The target, an MmyB-like transcription regulator ligand binding domain-containing protein from Streptomycetaceae: MRPGLPLILDRLHDVPAQVVSDLGDALAQNPMAAAVFGDLSAVPPAARNIALRRFAAPELRTRFPAEQHEAIARAHVANLRAAHAARPEDPRIAELLHQLRSNGAEFEDLWSRHEVVVRRSSRKTVPHPAVGPLDLEREVLAAAGEGQPLLVHTARAGSEAASRLDLLRGLGAETDATRD

The starting design, a 93-residue minibinder: MKFEFDDNGMTVIIKYDDDTYEVYASADISDEEEAFLVKLANAIAKGLWNEEFREKLKEKVKNSKSFTLKELVDILKEVLGDIDLLDEDFLDN

Predicted structure:
Amino acid sequence: MRPGLPLILDRLHDVPAQVVSDLGDALAQNPMAAAVFGDLSAVPPAARNIALRRFAAPELRTRFPAEQHEAIARAHVANLRAAHAARPEDPRIAELLHQLRSNGAEFEDLWSRHEVVVRRSSRKTVPHPAVGPLDLEREVLAAAGEGQPLLVHTARAGSEAASRLDLLRGLGAETDATRD
Amino acid sequence: MKFEFDDNGMTVIIKYDDDTYEVYASADISDEEEAFLVKLANAIAKGLWNEEFREKLKEKVKNSKSFTLKELVDILKEVLGDIDLLDEDFLDN
């Protein structure tokens, strides 16, 4: 990860921010992102990759409606297929494929379709167990020549999502004080 | 909006709405075809940000039962000109 990205994350106090890989690895997050998406330090390394989480940790699927589960899995596999087509010798892709194939037939069935995807979404609804759904806007900030975009999530002023983020911000501050 | 193309052993699915797009492409097995599919999907995604391309897609759907991948590529070239399918900015549109 570039040395400047952790410094930028430390400056983004009021919005959830993350550094991710194009393979779905969650590499870094600020406190607001931990409040929204879950604390990376409490998650085993395998579950820090979004594709491995979908196929290797099925108990975490309950945050999403069941009717979305297959579409989510298809999109993750198609994204990995596109990355593999671009970088067939990438050792991280080889490691991910080995781990994914050990988790049953669903991954291999989707992989055998030879499907690729190019997608972009500036909106995302994130379910949250404490405050309910968060309708967030996602901005992708990429450094030139780097494969590790910074994702910043915002809510429109006055929206229900903005109020829910404010509540999480307060809960995070209270939780940090009581934990340590 | 959703458009599907299924010809020449290739399937391409285009979905888009306000600020979201997804371009899926698949083919019968070949490493060369996968590389082409990535380039094609990126070109289509670039086109989806162009109003003229989106209007030509809508017009084509209104006026025909189907059209081919070749016709889609022809529209892409008409609107975008000679495009470099290795343009890294496709991922960050």

The site centres on a target strand running from E115 to R120, flanked by H114 on one side and S121, S122 and R123 on the other. Beside it lies a helical surface bearing R74, A75, A78, R81 and A82. The binder's third strand pairs with the target strand through backbone hydrogen bonds, while its first helix reaches both that strand and the helical surface.

All structures and binding effects described here are computed predictions, and none has been measured. Each step edits the parent sequence, meaning the best design up to that point, and is compared with it.

How does A25→E affect the binder's predicted affinity for the target? Affinity decreases, and the edit is dropped. In the parent sequence, A25 sits in the third strand and shares a backbone hydrogen bond with target V116. Glutamate could in principle keep that bond, so the trouble probably lies in fitting a longer, charged side chain where there was only a methyl group. The variant cannot be placed reliably on the target, which leaves its contacts unknown.

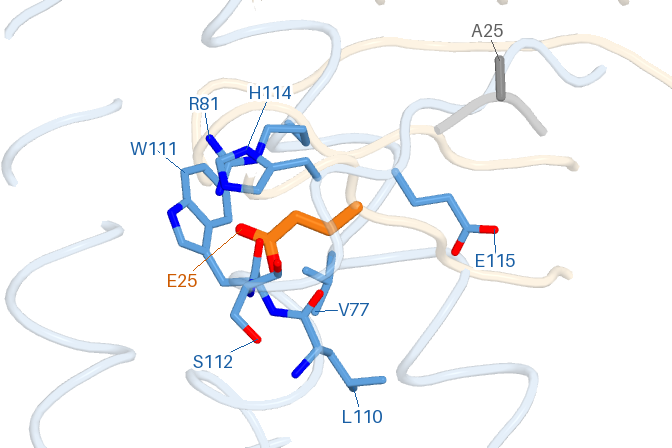
A25→E is laid onto the parent's pose near target R81, H114 and E115, with the old side chain gray, the new one orange and target residues blue. Each close-up shows one of several predicted models, with close polar atoms joined by dashes; the text goes by what most predictions agree on, which may be fewer bonds.

What is the net effect on binding when the parent sequence is altered to give the Y24→K variant? A net loss is predicted, so tyrosine stays. From the binder's third strand, Y24 rests against target R74, A75, A78, E115 and V117, spanning helix and strand. The lysine variant has no dependable docked structure. Lysine lacks the ring's broad surface and would bring positive charge close to target R74, and either could explain the loss.

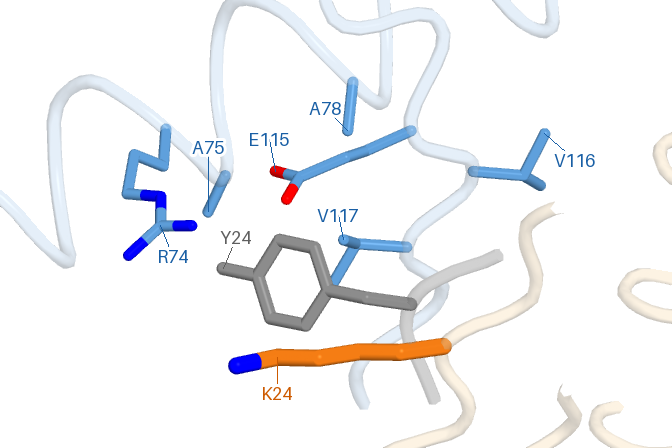
Y24→K is shown with target R74, A75, A78, E115 and V117.

In what direction, if any, would N42→M move binding to the target? Predicted binding stays about where it is, and the edit is not kept. Position 42, in the binder's first helix, only grazes target V118 with either side chain, so the more hydrophobic methionine appears to bury little extra surface. Binder Y24 also loses contact with target A75 and A78, at no evident net cost.

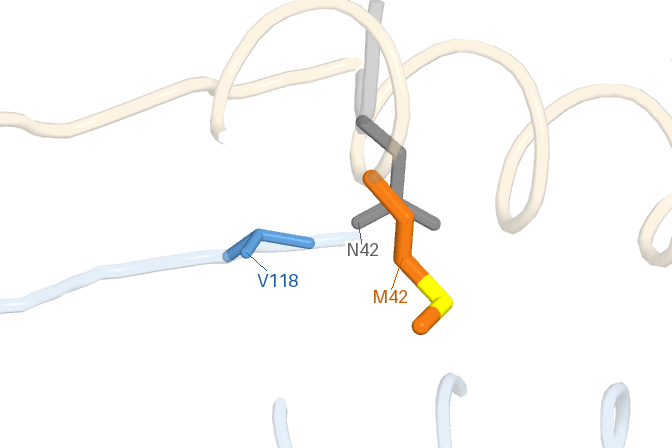
N42→M is shown beside target V118.

Is the D19→V variant a stronger binder? No, it is predicted to be weaker, and the parent sequence stands. D19, in the loop leading into the binder's third strand, holds target S122 through a backbone pairing and further hydrogen bonding. Valine has no polar group to offer, and its branched shape often suits turns less well than aspartate. Both explanations are tentative, since the variant's position on the target is uncertain.

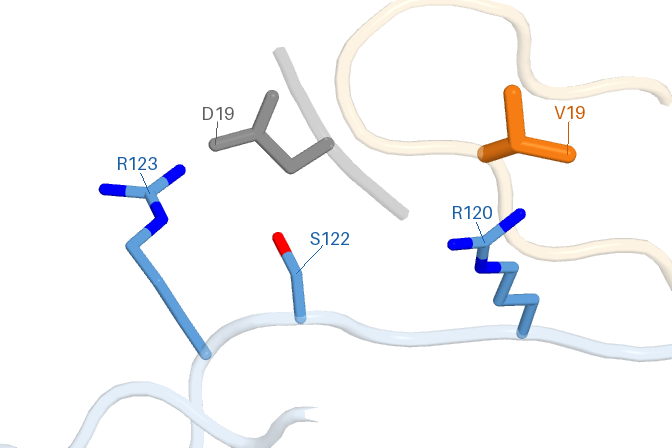
D19→V is laid onto the parent's pose near target R120, S122 and R123.

What do E22→S, V23→F and N93→Y together do to the binder's affinity for the target? They lower the computed affinity and leave no trustworthy complex, so none is retained. In the binder's third strand, E22 forms a salt bridge with target R119, which serine cannot reproduce. V23 pairs its backbone with target V118, and a phenyl ring there might crowd the pairing. N93, at the binder's end, has no lasting contact with the target. The strand edits are the likelier causes, but their effects cannot be separated.

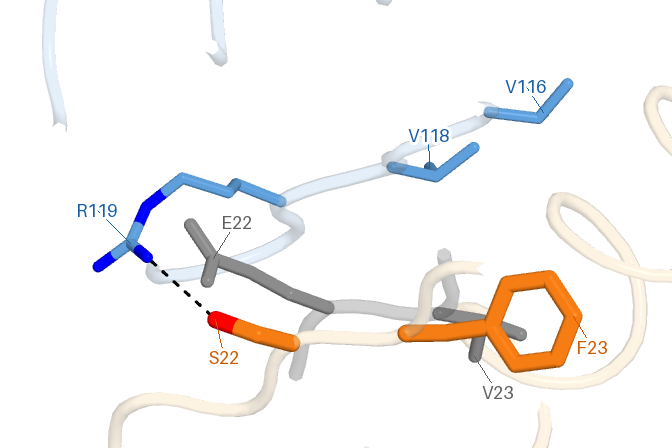
V23→F and E22→S are shown with target V116, V118 and R119.

Is the variant with Y21→F, E34→W and V38→L a poorer binder of the target than the parent sequence? Yes, it is predicted to be poorer, and it is set aside. Binder Y21 lies along target R119 and R120. In the binder's first helix, E34 makes a salt bridge to target R81 and a hydrogen bond to H114, while V38 nestles against target A82 and V116. The edits remove a hydroxyl, give up the charge pair and add bulk to the helix face. With no reliable placement for the variant, any of these could be responsible.

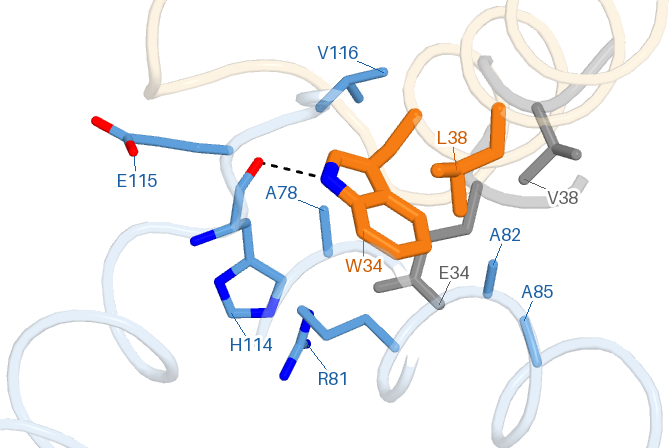
E34→W and V38→L are shown with target R81, A82, H114 and V116.

How does affinity for the target respond to D19→Y, T20→L and E22→I? Predicted affinity decreases, and the parent sequence is unchanged. Binder D19 and T20 hydrogen-bond to target S122 and S121 respectively, and binder E22 pairs with target R119. Largely hydrophobic replacements seem poorly matched to this run of serines and arginines, although the variant yields no clear bound structure to confirm it.

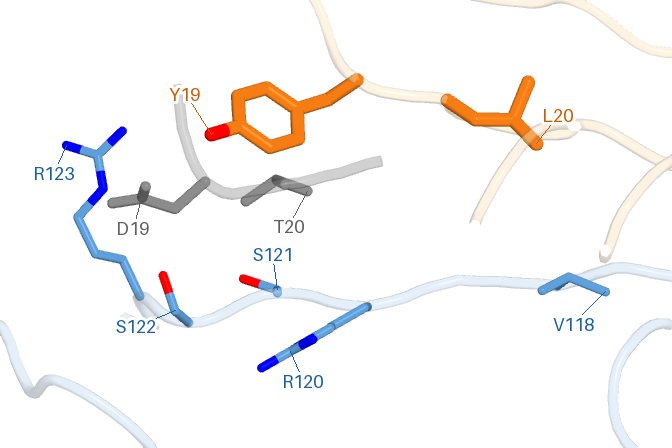
D19→Y and T20→L are laid onto the parent's pose beside target R120, S121, S122 and R123.

What is the net effect on binding of S26→A? The prediction is a net loss, so serine remains. S26 lies late in the binder's third strand, against target E115. Alanine removes only the hydroxyl, yet the variant no longer docks convincingly. A polar group may be useful beside that glutamate, but the parent shows no hydrogen bond to it from S26, and the contacts do not fully explain the result.

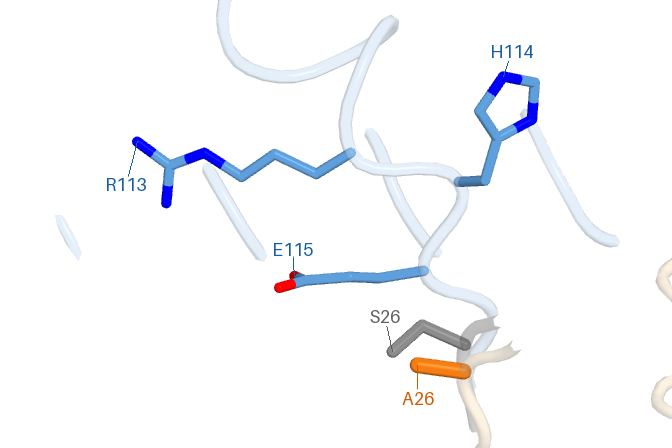
S26→A is shown with target R113, H114 and E115.

In what direction, if any, would T20→D move binding to the target? Predicted binding moves upward by a large margin, and D20 enters the parent sequence. Threonine, at the start of the binder's third strand, touches and hydrogen-bonds to target S121 alone. Aspartate contacts target R120, S121 and S122, forms salt bridges with R120 and R123, and hydrogen-bonds to S122, including its backbone. A short carboxylate appears well suited to this cluster of positive charges and hydrogen-bond donors.

Neighbouring contacts shift too. Binder D19 trades its backbone pairing with target S122 for a backbone hydrogen bond to R120, and binder E22 reaches target V117. Binder Y24 gains a hydrogen bond to target E115 while losing touch with A75 and A78.

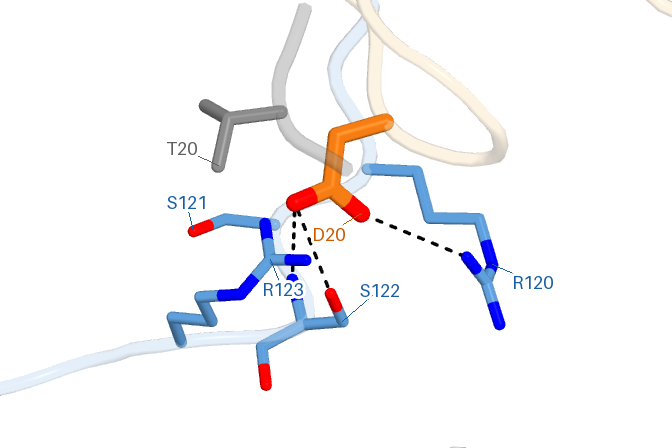
T20→D is shown with target R120, S121, S122 and R123.

Is the variant with D20→H, V23→R and D31→Y a stronger binder? No, it is predicted to be far weaker, with no settled position on the target, and it is discarded. Histidine removes the negative charge that binder D20 presents to target R120 and R123. Tyrosine removes the salt bridge that D31, in the parent's first helix, makes with target R81. Arginine at binder position 23 adds a long cation to the paired strand. Each edit makes the binder less negative against an arginine-rich site, which plausibly contributes, though none is tested alone.

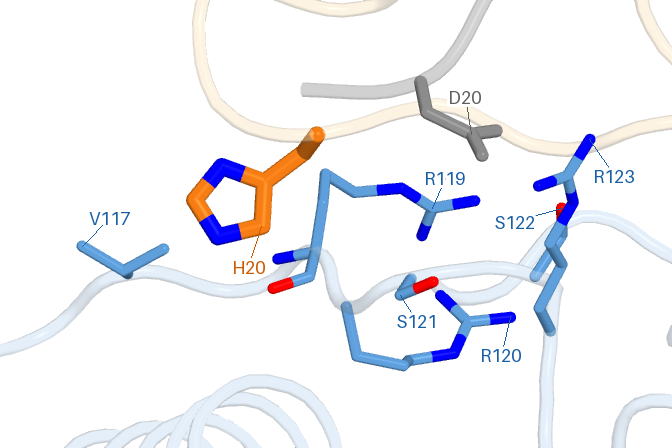
D20→H is shown with target R119, R120, S121, S122 and R123.

What does V23→I do to the binder's affinity for the target? It raises the predicted affinity, and I23 is carried forward. Both residues make the same backbone hydrogen bond with target V118. Elsewhere, binder Y24 regains target A78 and binder N42 settles against target V118. In exchange, binder D20 loses its salt bridge to target R123, E22 its contact with target V117, and Y24 its hydrogen bond to target E115. Isoleucine keeps valine's strand-friendly branching and adds a carbon, which may improve how the binder's strand and helix sit together. The mixed contact changes do not establish the cause.

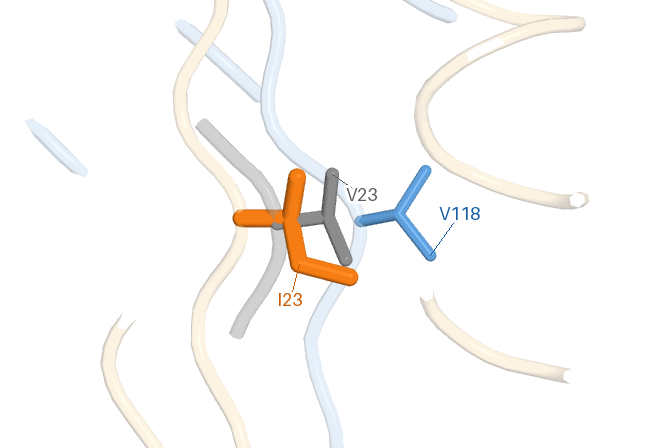
V23→I is shown beside target V118.

Is the Y21→D variant a poorer binder of the target than the parent sequence? Yes, far poorer by prediction, so Y21 is kept. This third-strand tyrosine lies across target V118, R119 and R120 and pairs its backbone with R120. The aspartate variant gives no credible complex. Although an acid might look attractive beside arginines, this position seems to need a large side chain that can cover the valine and the arginines' hydrocarbon stems.

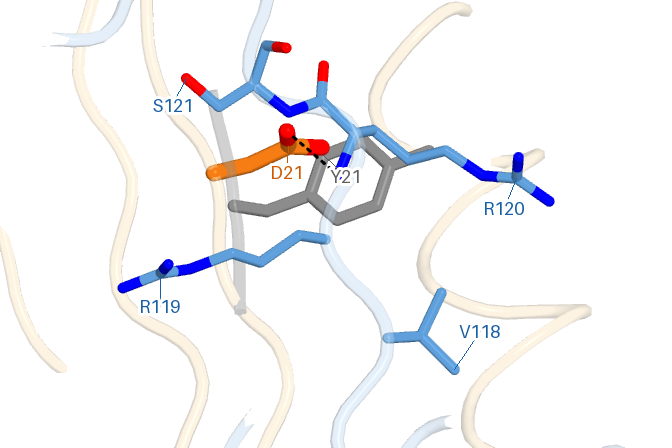
Y21→D is shown with target V118, R119, R120 and S121.

What effect do Y24→F, A27→S and D31→E have on affinity for the target? Computed affinity increases, and all three join the parent sequence. Binder F24 keeps the ring's contacts with target R74, A78, E115 and V117 and adds A75, suggesting that the hydroxyl is dispensable. At the end of the same strand, A27 brushes target R113 and H114, while S27 brushes only H114. In the binder's first helix, D31 has a salt bridge to target R81, whereas E31 merely skims target H84. Better ring packing is a reasonable guess, but no single edit can be credited.

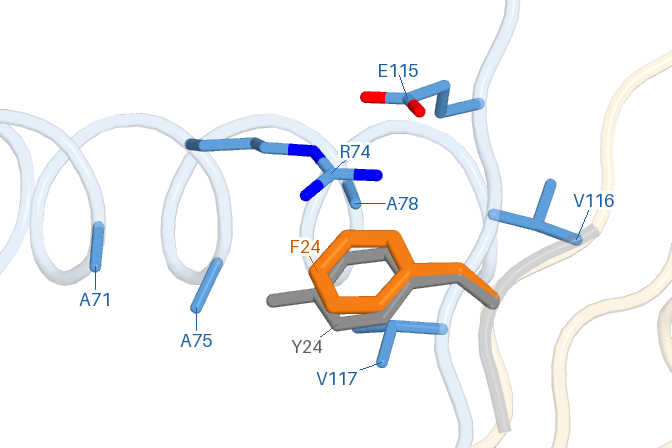
Y24→F is shown with target R74, A75, A78, E115 and V117.

What is the net effect on binding when the parent sequence receives D17→A, D18→M and E22→P? A large net loss is predicted, and the edits are dropped. D17, in the binder's second strand, hardly reaches target R123, but loop residue D18 forms a salt bridge with it that methionine cannot make. Binder E22 rests on target R119 from within the paired strand, where proline would remove a backbone NH and restrict the chain's shape. Strand distortion and lost charge are both plausible causes, and the variant's bound arrangement is too uncertain to distinguish them.

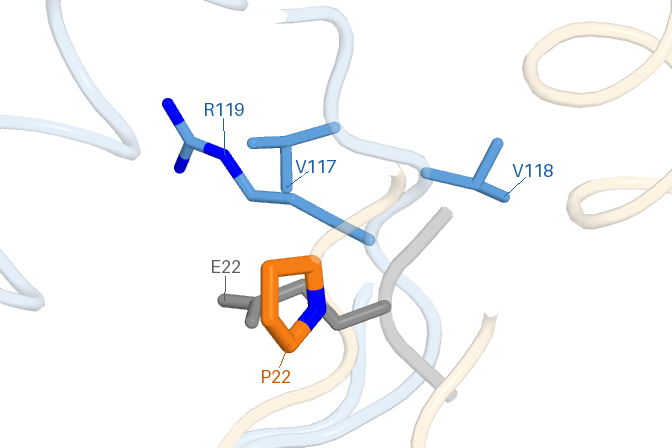
E22→P is shown with target V117, V118 and R119.

In what direction, if any, would D19→G, Y21→I and E22→D move binding to the target? Modelled binding moves sharply downward, and the parent sequence stays. Glycine may loosen the loop where binder D19 makes a backbone hydrogen bond to target R120. Isoleucine replaces the ring that covers target V118 through R120. Aspartate shortens the side chain lying on target R119 and is generally less comfortable in strands than glutamate. The variant has no well-defined docking, and the loss cannot be divided among the edits.

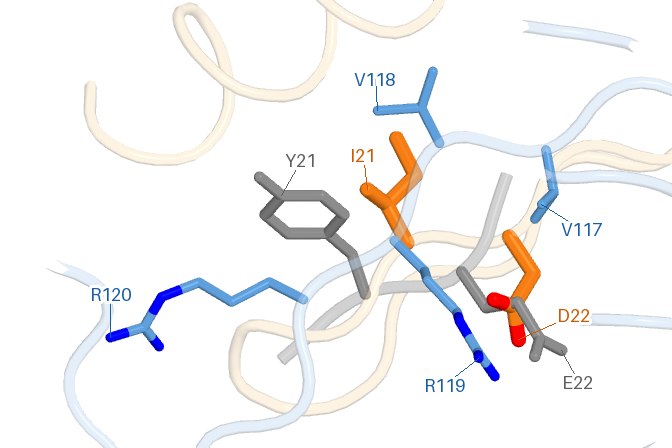
Y21→I and E22→D are laid onto the parent's pose beside target V117, V118, R119 and R120.

The best design in the series carries T20→D, V23→I, Y24→F, A27→S and D31→E. It is predicted to bind far better than the starting design, and its interface is modelled with confidence.

Its sequence is: MKFEFDDNGMTVIIKYDDDDYEIFASSDISEEEEAFLVKLANAIAKGLWNEEFREKLKEKVKNSKSFTLKELVDILKEVLGDIDLLDEDFLDN

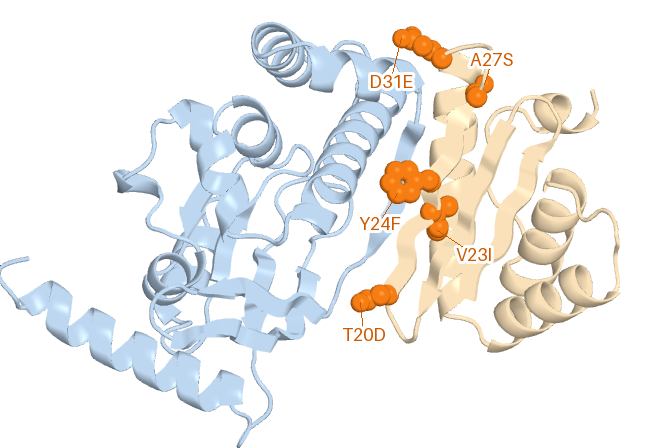
The whole final complex is shown with the target pale blue, the binder pale orange and the side chains that differ from the start as orange spheres.

For this target, the predictions favor a binder strand whose backbone at positions 21, 23 and 25 pairs with target R120, V118 and V116. The clearest side-chain preference is aspartate at binder position 20, facing target R120 and S122, with polar or acidic neighbours at 18, 19 and 22. Aromatic rings are favored at binder positions 21 and 24, the first covering target V118 through R120 and the second spanning the target's helix and strand. Isoleucine ranks above valine at 23, alanine above glutamate at 25, and serine above alanine at 26. The binder's first helix completes the modelled interface, with E34 pairing with target R81 and V38, A41, N42 and W49 supplying packing, though their individual contributions are less certain.

The predictions disfavor charged replacements such as D21, K24 and E25, and valine at binder position 19. Combined edits also argue, less directly, against putting proline in the paired strand, adding bulk at 34 and 38, or swapping the acids that face the target's arginines for hydrophobic residues. Negative charge appears to help where it meets an arginine and nearby hydrogen-bond donors, provided it does not displace a ring that supplies packing.